Designing a nanobody against a putative low-complexity protein from Allocoleopsis

Target sequence: MKTKKAMKTSELLSRYAVGQRDFRGANLMGAQLKKVNLSYADFSGADLRGANLTSANLSYANLQEATLTGANLTEANLTKVNLTQTHIHEANFSRANLRGAIMPDGVIQT

Starting nanobody, numbered sequentially like the target: QVQLQESGGGLVQPGGSLRLSCAASGSTSGLFRMGWYRQDPGKGRELVALIYYPGIINYAGSVKGRFTISRDNAKNTVYLEMSSLKPEDTAVYYCNAKVSRGSGSFEDFWGQGTQVTVSS

A model of the two together, with the target as the first chain:
């Protein structure tokens, strides 16, 4: 993952817009994704360290085993997101909506 | 590896308040979350409140709005402020710490429990 070529934000959004949802293992370190819609996307195993996901819609997304260290998820929609085994250390979840999310340890957020 | 020191339980009248605390010591690297469960005699432990390392908080529906969990990261200590206590809150309250062991596995550590009794 750390040696994988970075995926540009424009590439991610173009692929999402044409219906692609499989972004497993994507290198999105430092990506600028403020207010983007990425609901239902599969980011399992993705590197999202330091990504700006402020106010992004990630509802129903799969982030299983992703790395969110240092990511900014302020005000993000994370309803029903799968965070199983996600590395959330130092991520900012201020005012994010986590209702129904599966937390890294498997507990359902209420 | 991880030792949990609980305090703050006791007897209180309905509507009263208590503050529980739990300090973690020992091998606290990898500490993922802390919080409280409670147990009535003859039943399993019920989630009360959890706080995850980045500050994400989860409350059981039955205590939401009445209990507040907080954390002092410098001391690896969590606090449970309990207000508007009801007789149904009577239970043994157990501090829990969950430590990440890598590869998606976790290890749970438990305190010895502290009795909270709410009686008229």
């Amino acid at each position: 993952m750390k040696t994988k070529k970075a995926m540009k934000t424009s590439e991610l959004l173009s692929r999402y817009a044409v219906g692609q949802r499989d972004f497993r293992g994507a290198n999105l370190m430092g990506a600028q994704l403020k207010k983007v819609n990425l609901s239902y996307a599969d980011f399992s195993g993705a590197d999202l360290r330091g990504a700006n996901l402020t106010s992004a819609n990630l509802s129903y997304a799969n982030l299983q085993e992703a790395t969110l260290t240092g990511a900014n998820l302020t005000e993000a929609n994370l309803t029903k997101v799968n965070l199983t085994q996600t590395h959330i250390h130092e991520a900012n979840f201020s005012r994010a909506n986590l209702r129904g999310a599966i937390m890294p340890d498997g507990v359902i957020q209420t | 590896q991880v030792q949990l020191q609980e305090s703050g339980g006791g007897l209180v009248q309905p509507g009263g308040s208590l503050r529980l605390s739990c300090a973690a010591s020992g091998s606290t690297s990898g500490l993922f979350r802390m919080g409280w469960y409670r147990q009535d005699p003859g039943k399993g432990r019920e989630l009360v409140a959890l706080i995850y390392y980045p500050g994400i908080i989860n409350y059981a529906g039955s205590v939401k709005g009445r209990f507040t969990i907080s954390r002092d990261n410098a001391k690896n200590t969590v606090y449970l402020e309990m207000s508007s206590l009801k007789p149904e809150d009577t239970a043994v309250y157990y501090c829990n710490a969950k430590v990440s062991r890598g590869s998606g596995s976790f290890e749970d550590f438990w305190g010895q429990g502290t009795q909270v009794t709410v009686s008229s």

All structures and shifts in binding described here are computed predictions, and none has been checked by measurement.

1. Problem: Suppose we introduce S100R into the starting binder. What happens to predicted binding? Solution: It increases greatly. S100, in CDR3, has no steady contact with the target. Arginine hydrogen-bonds to the backbone of target Q85 and T86, makes a further hydrogen bond to Q85, and lies against Q85 and H87. Its length and hydrogen-bond donors probably let it engage a polar loop beyond serine's reach. This candidate becomes the template, the design to which further changes are made.

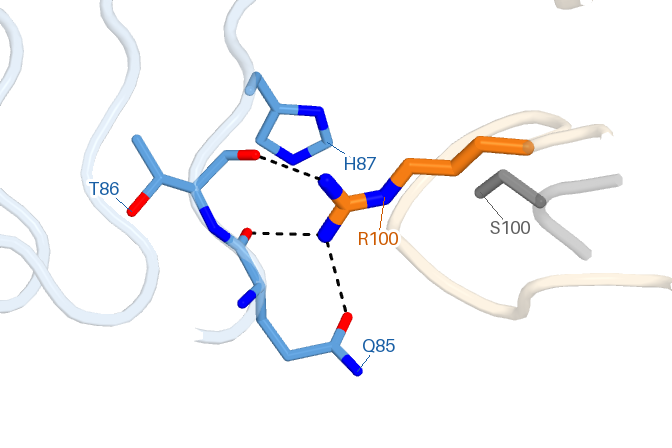
S100R beside target Q85, T86 and H87, with the old side chain gray, the new one orange and the target's residues blue. Only one of the repeated predictions is pictured each time, with dashes for its possible hydrogen bonds; a bond that most other predictions lack is treated as absent in the text.

2. Problem: How does L50T+Y53F+S103R fare against the template? Solution: It is predicted to fare worse. In CDR2, position 50 loses its packing against target V107, while F53 gains contact with target H89. In CDR3, R103 trades serine's slight touch on target H87 for a salt bridge to target E65. Binder Y59 also loses its backbone hydrogen bond to target T110. The losses seem to outweigh the gains, but no single change can be blamed, and the template stays.

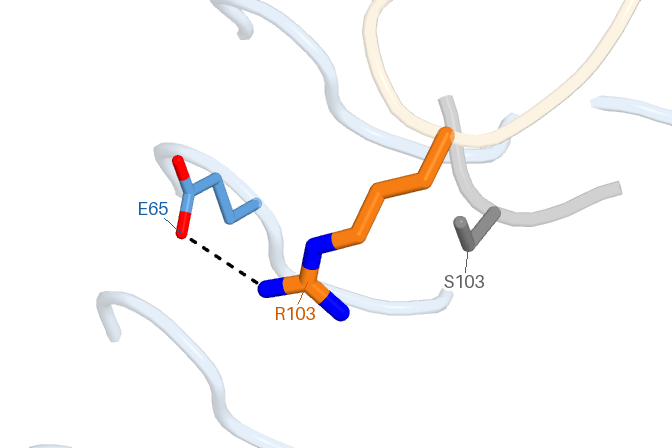
S103R shown with target E65.

3. Problem: Does R100F raise, lower or preserve predicted binding? Solution: It lowers it sharply. The hydrogen bonds to target Q85 and T86 disappear, and phenylalanine only grazes target H87. Its ring has no hydrogen-bond donor, which suggests that bulk alone cannot satisfy this loop. R100 is kept.

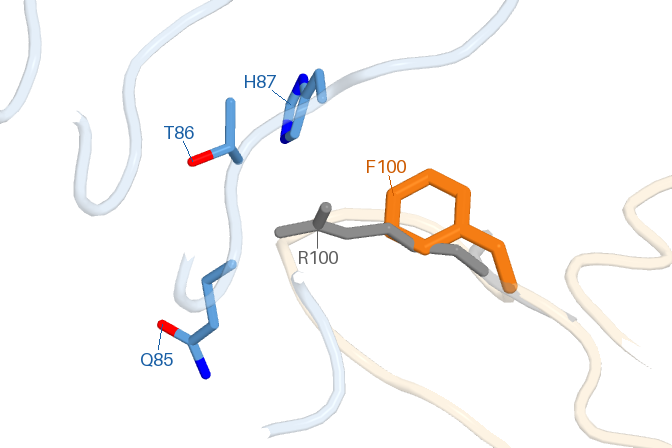
R100F with target Q85, T86 and H87.

4. Problem: What is expected of binding if we introduce L50A? Solution: It decreases. Leucine rests against target V107, and alanine is too short to hold that contact. Binder K98 gains a salt bridge to target D105, yet the candidate still falls behind. As with threonine here, the loss of a hydrophobic contact is a likely cost. L50 stays.

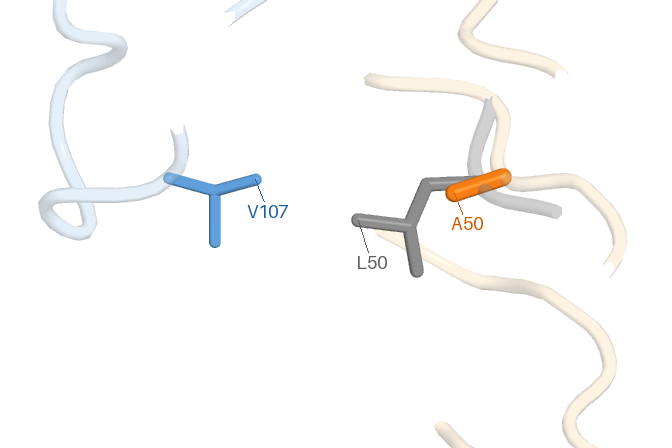
L50A beside target V107.

5. Problem: How does the S103G candidate compare with the template? Solution: It is predicted to fare about equally. Serine only brushes target H87, and glycine makes no steady contact, so this side chain apparently contributes little. The template keeps S103.

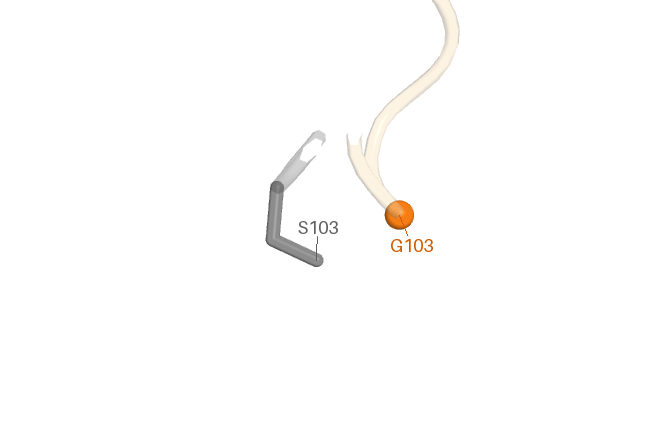
S103G, with no target residue close enough to be drawn.

6. Problem: Is predicted binding raised, lowered or preserved by F32L? Solution: It is raised. Both side chains at this CDR1 position sit against target I88, P104 and D105, while binder G104 in CDR3 gains a backbone hydrogen bond to target Q85. Leucine may supply the same nonpolar contact in a shape that lets CDR3 settle better, though the contacts do not establish that link. F32L joins S100R in the template.

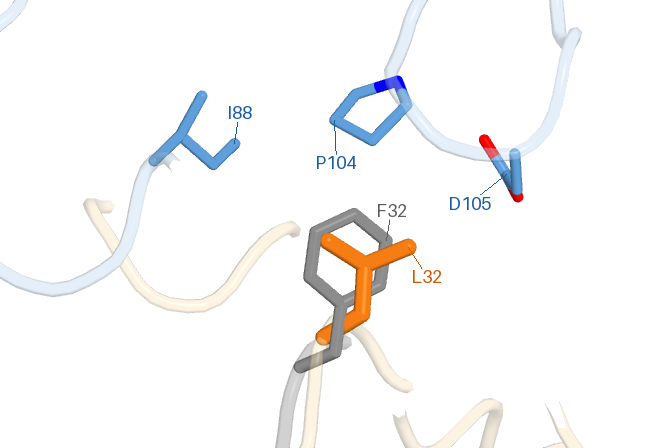
F32L with target I88, P104 and D105.

7. Problem: We introduce R33K+Y53A+P54E. What happens to modelled binding? Solution: It decreases. K33 in CDR1 preserves the salt bridge to target D105, but A53 gives up tyrosine's contact with target H89. E54 in CDR2 still lies against target I88 and F93 and adds a hydrogen bond to the backbone of target E90. Elsewhere, binder L32, L50 and Y52 lose packing against target I88, V107 and D105, respectively. A charge beside hydrophobic residues may unsettle the patch, but the changes cannot be separated. None is kept.

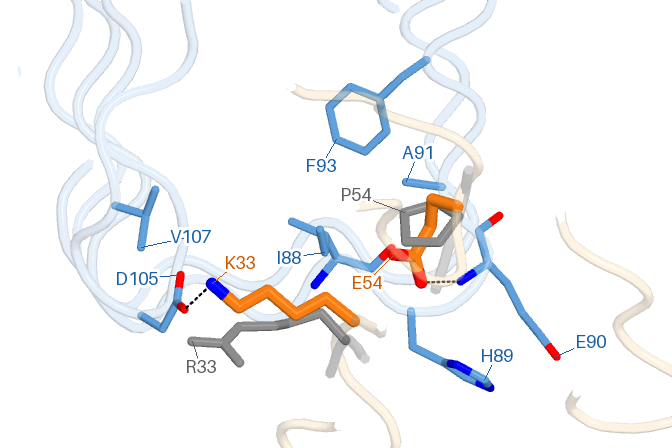
P54E and R33K with target residues including I88, E90, F93 and D105.

8. Problem: How does T28I+Y53T+K98R fare relative to the template? Solution: It is predicted to fare better. Position 28 in CDR1 has no steady target contact before or after, and T53 only skims target H89, where tyrosine was packed. R98 in CDR3 keeps lysine's contact with target D105 and adds a salt bridge, while binder Y52 gains packing against target I88. Arginine's broad charged group suits an aspartate and may help, but no candidate isolates its effect. All three changes enter the template.

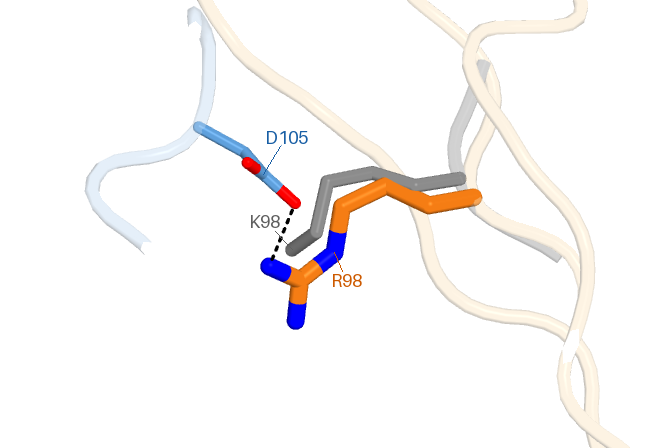
K98R beside target D105.

9. Problem: Does P54I raise, lower or preserve binding in the model? Solution: It lowers it. Isoleucine meets target I88 and F93 just as proline does, but binder Y52 loses its packing against target I88 and D105. Proline's ring restricts the backbone and may hold CDR2 in a shape that suits its neighbors. P54 stays.

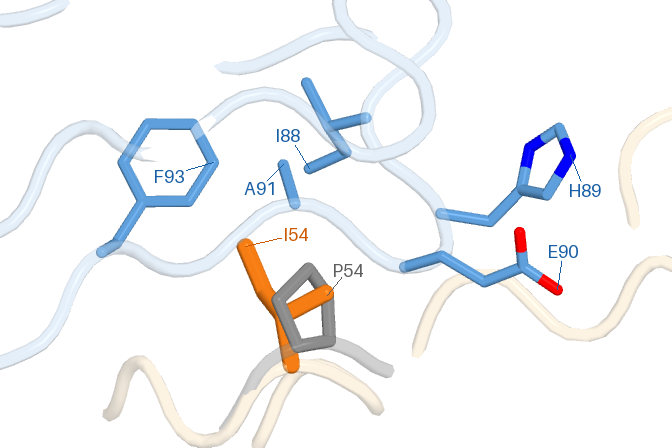
P54I with target I88, H89, E90, A91 and F93.

10. Problem: What happens to predicted binding when we introduce P54L? Solution: It decreases. Leucine gives up proline's packing against target I88 and F93, instead lying against target N92 and forming a backbone-to-backbone hydrogen bond with F93. Binder T53 gains contact with target F93, and binder R100 with target Q85. This rearrangement apparently suits the site less well than proline's compact fit, and the template is unchanged.

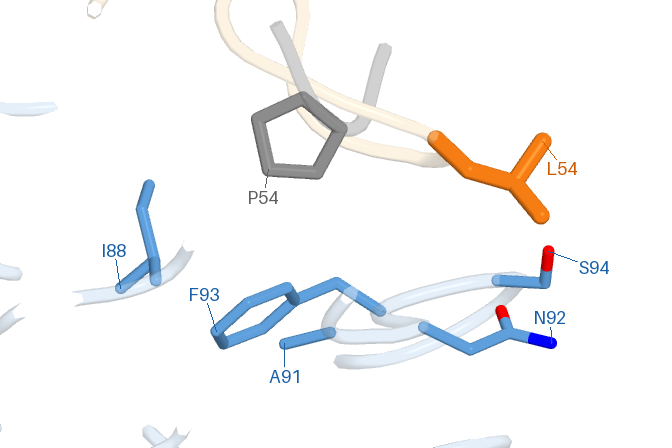
P54L with target I88, A91, N92, F93 and S94.

11. Problem: How does P54F measure up to the template? Solution: It is predicted to fare worse. Phenylalanine retains target I88 and F93 and also reaches target M103 and P104. Binder I56 and R100 gain packing against target Q109 and Q85, respectively, but binder Y52 loses target I88. The added contacts would not predict this outcome, which again suggests that proline's shape matters more than extra hydrophobic surface. P54 remains.

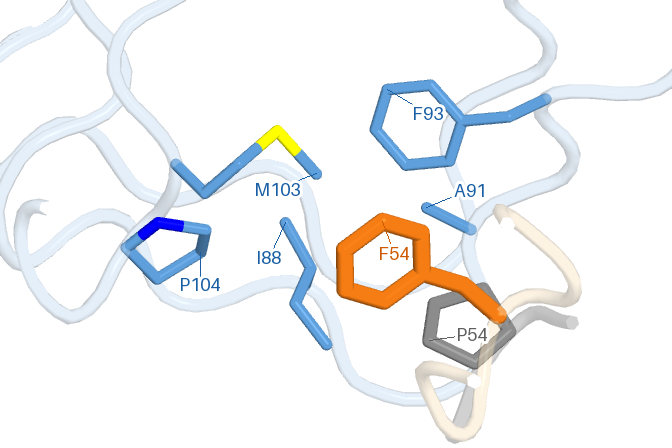
P54F with target I88, A91, F93, M103 and P104.

12. Problem: Is binding expected to rise, fall or hold with L32Q? Solution: It falls steeply. Leucine packs against target I88, P104 and D105, whereas glutamine only grazes I88 and P104. Binder Y52 also loses its packing against target I88. A polar amide is probably a poor partner for these largely nonpolar surfaces. L32 is retained.

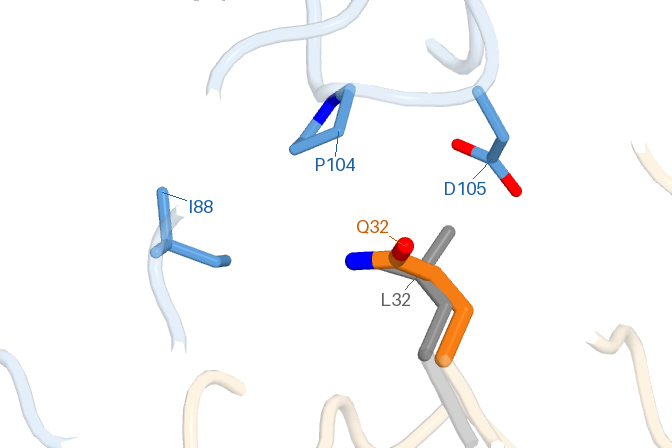
L32Q with target I88, P104 and D105.

13. Problem: Suppose we introduce Y52L. What happens to predicted binding? Solution: It decreases greatly. This CDR2 tyrosine lies against target I88, M103 and D105 and hydrogen-bonds to D105. Leucine keeps only the M103 contact. The site seems to reward both a broad ring and a polar tip, though this change removes them together. Y52 stays.

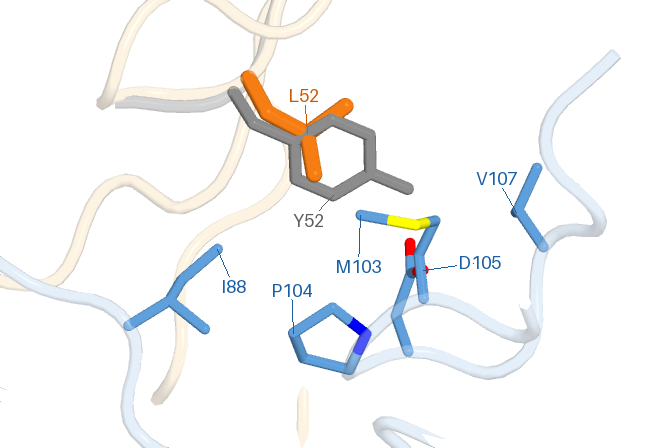
Y52L with target I88, M103, P104, D105 and V107.

14. Problem: How does the R100L candidate fare against the template? Solution: It is predicted to fare far worse. Leucine loses the hydrogen bonds to target Q85 and T86 and makes only glancing contact with target Q85 and H87. Binder Y52 also slips from target I88. Serine, phenylalanine and leucine all trail arginine, suggesting that this position needs both reach and hydrogen-bond donors. R100 is kept.

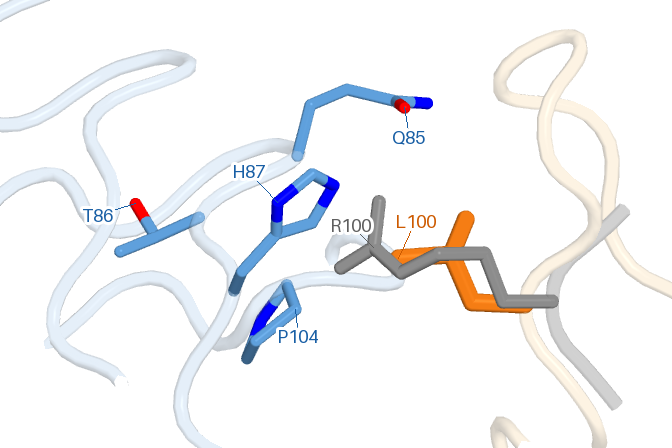
R100L with target Q85, T86, H87 and P104.

15. Problem: Does F106R raise, lower or preserve computed binding? Solution: It lowers it sharply. This CDR3 phenylalanine rests on target Q85, P104 and D105. Arginine replaces that packing with hydrogen bonds to the backbone of P104 and D105. Binder R100 gains packing against target Q85, but it and binder G104 each lose a hydrogen bond to that residue, and binder Y52 loses target I88. The ring may both cover the surface and brace nearby contacts. F106 stays.

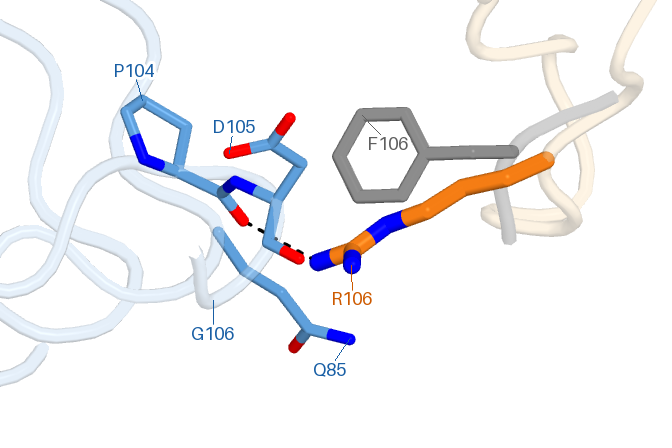
F106R with target Q85, P104, D105 and G106.

16. Problem: What is expected of binding if we introduce L32Y+L50G+Y52L? Solution: It decreases. Y32 keeps target P104 and D105 but loses I88, and G50 loses target V107. L52 only brushes target I88 and M103, with no hydrogen bond to D105. Packing against target Q85 is gained by binder R100 and lost by binder F106. Thinner hydrophobic packing probably costs the candidate, though the contacts do not explain why the drop is milder than with Y52L alone. The template stands.

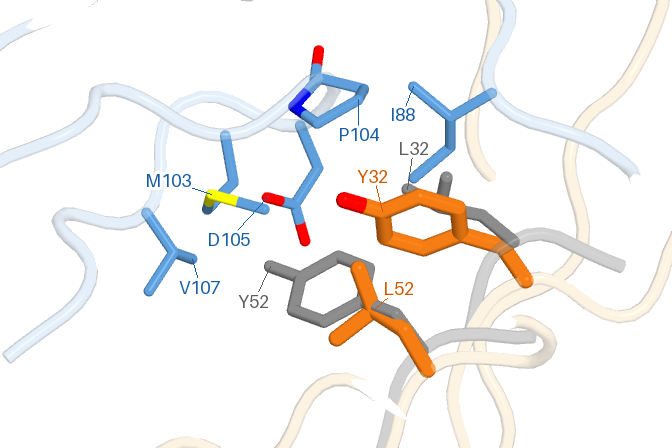
L32Y and Y52L with target I88, M103, P104, D105 and V107.

17. Problem: How does N58A+R98K+R100S compare with the template? Solution: It is predicted to fare far worse. N58 in CDR2 hydrogen-bonds to the backbone of target I108 and T110, bonds again to T110, and packs against target Q109, whereas alanine merely grazes Q109. K98 touches target D105 without the salt bridge, and S100 has no steady contact. Binder G104 and F106 also lose their hold on target Q85. Reversing S100R probably explains much of the drop, but each change's share is unknown. None is carried forward.

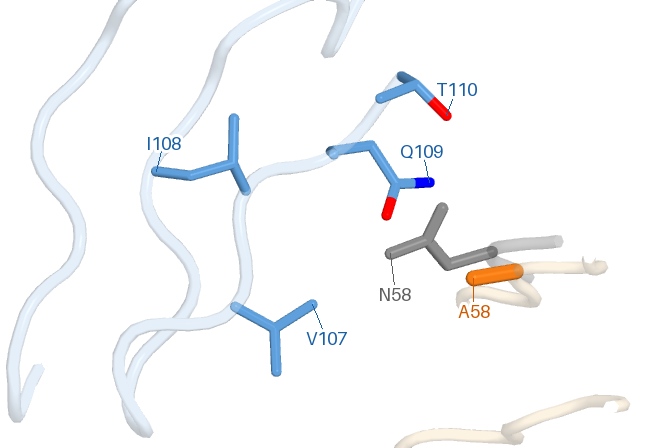
N58A with target V107, I108, Q109 and T110.

The best design overall carries T28I+F32L+Y53T+K98R+S100R. It is predicted to bind far better than the starting nanobody, and its interface is modelled with confidence.

Final sequence: QVQLQESGGGLVQPGGSLRLSCAASGSISGLLRMGWYRQDPGKGRELVALIYTPGIINYAGSVKGRFTISRDNAKNTVYLEMSSLKPEDTAVYYCNARVRRGSGSFEDFWGQGTQVTVSS

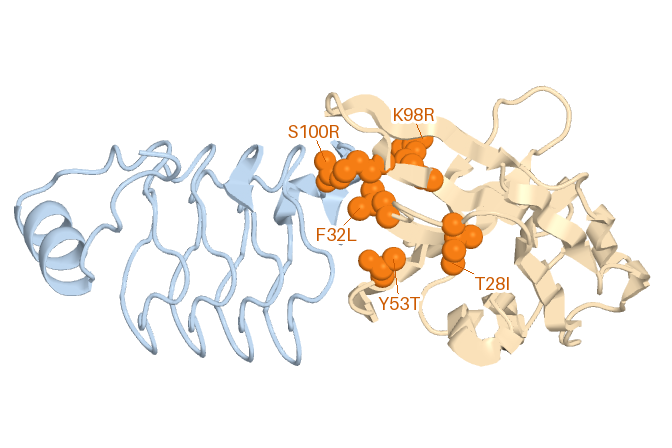
The whole final complex, with the target pale blue, the binder pale orange and the side chains that differ from the start as orange spheres.

The predictions favor a binder that covers the target's hydrophobic patch and anchors itself to the polar groups around it. On the patch, they favor binder L32 against target I88 and P104, L50 against V107, a compact, rigid P54 against I88 and F93, and an aromatic F106 over Q85, P104 and D105. Binder Y52 supplies both a ring for target I88 and M103 and a hydrogen bond to D105.

Among the polar contacts, the clearest preference is for a long hydrogen-bond donor, arginine, at binder position 100, facing target Q85 and T86. The best design also pairs binder R33 and R98 with target D105, rests binder I56 on target F93, L98 and M103, and hydrogen-bonds binder residues 57 to 59 to target I108 through T110, although none of these binder positions is tested alone.

The predictions argue against shortening binder position 50, placing glutamine at 32, replacing Y52 with leucine or P54 with a larger residue, putting a short or nonpolar side chain at 100, and trading the ring at 106 for arginine. A new contact is no assurance of better predicted binding, especially when it comes at the cost of existing ones.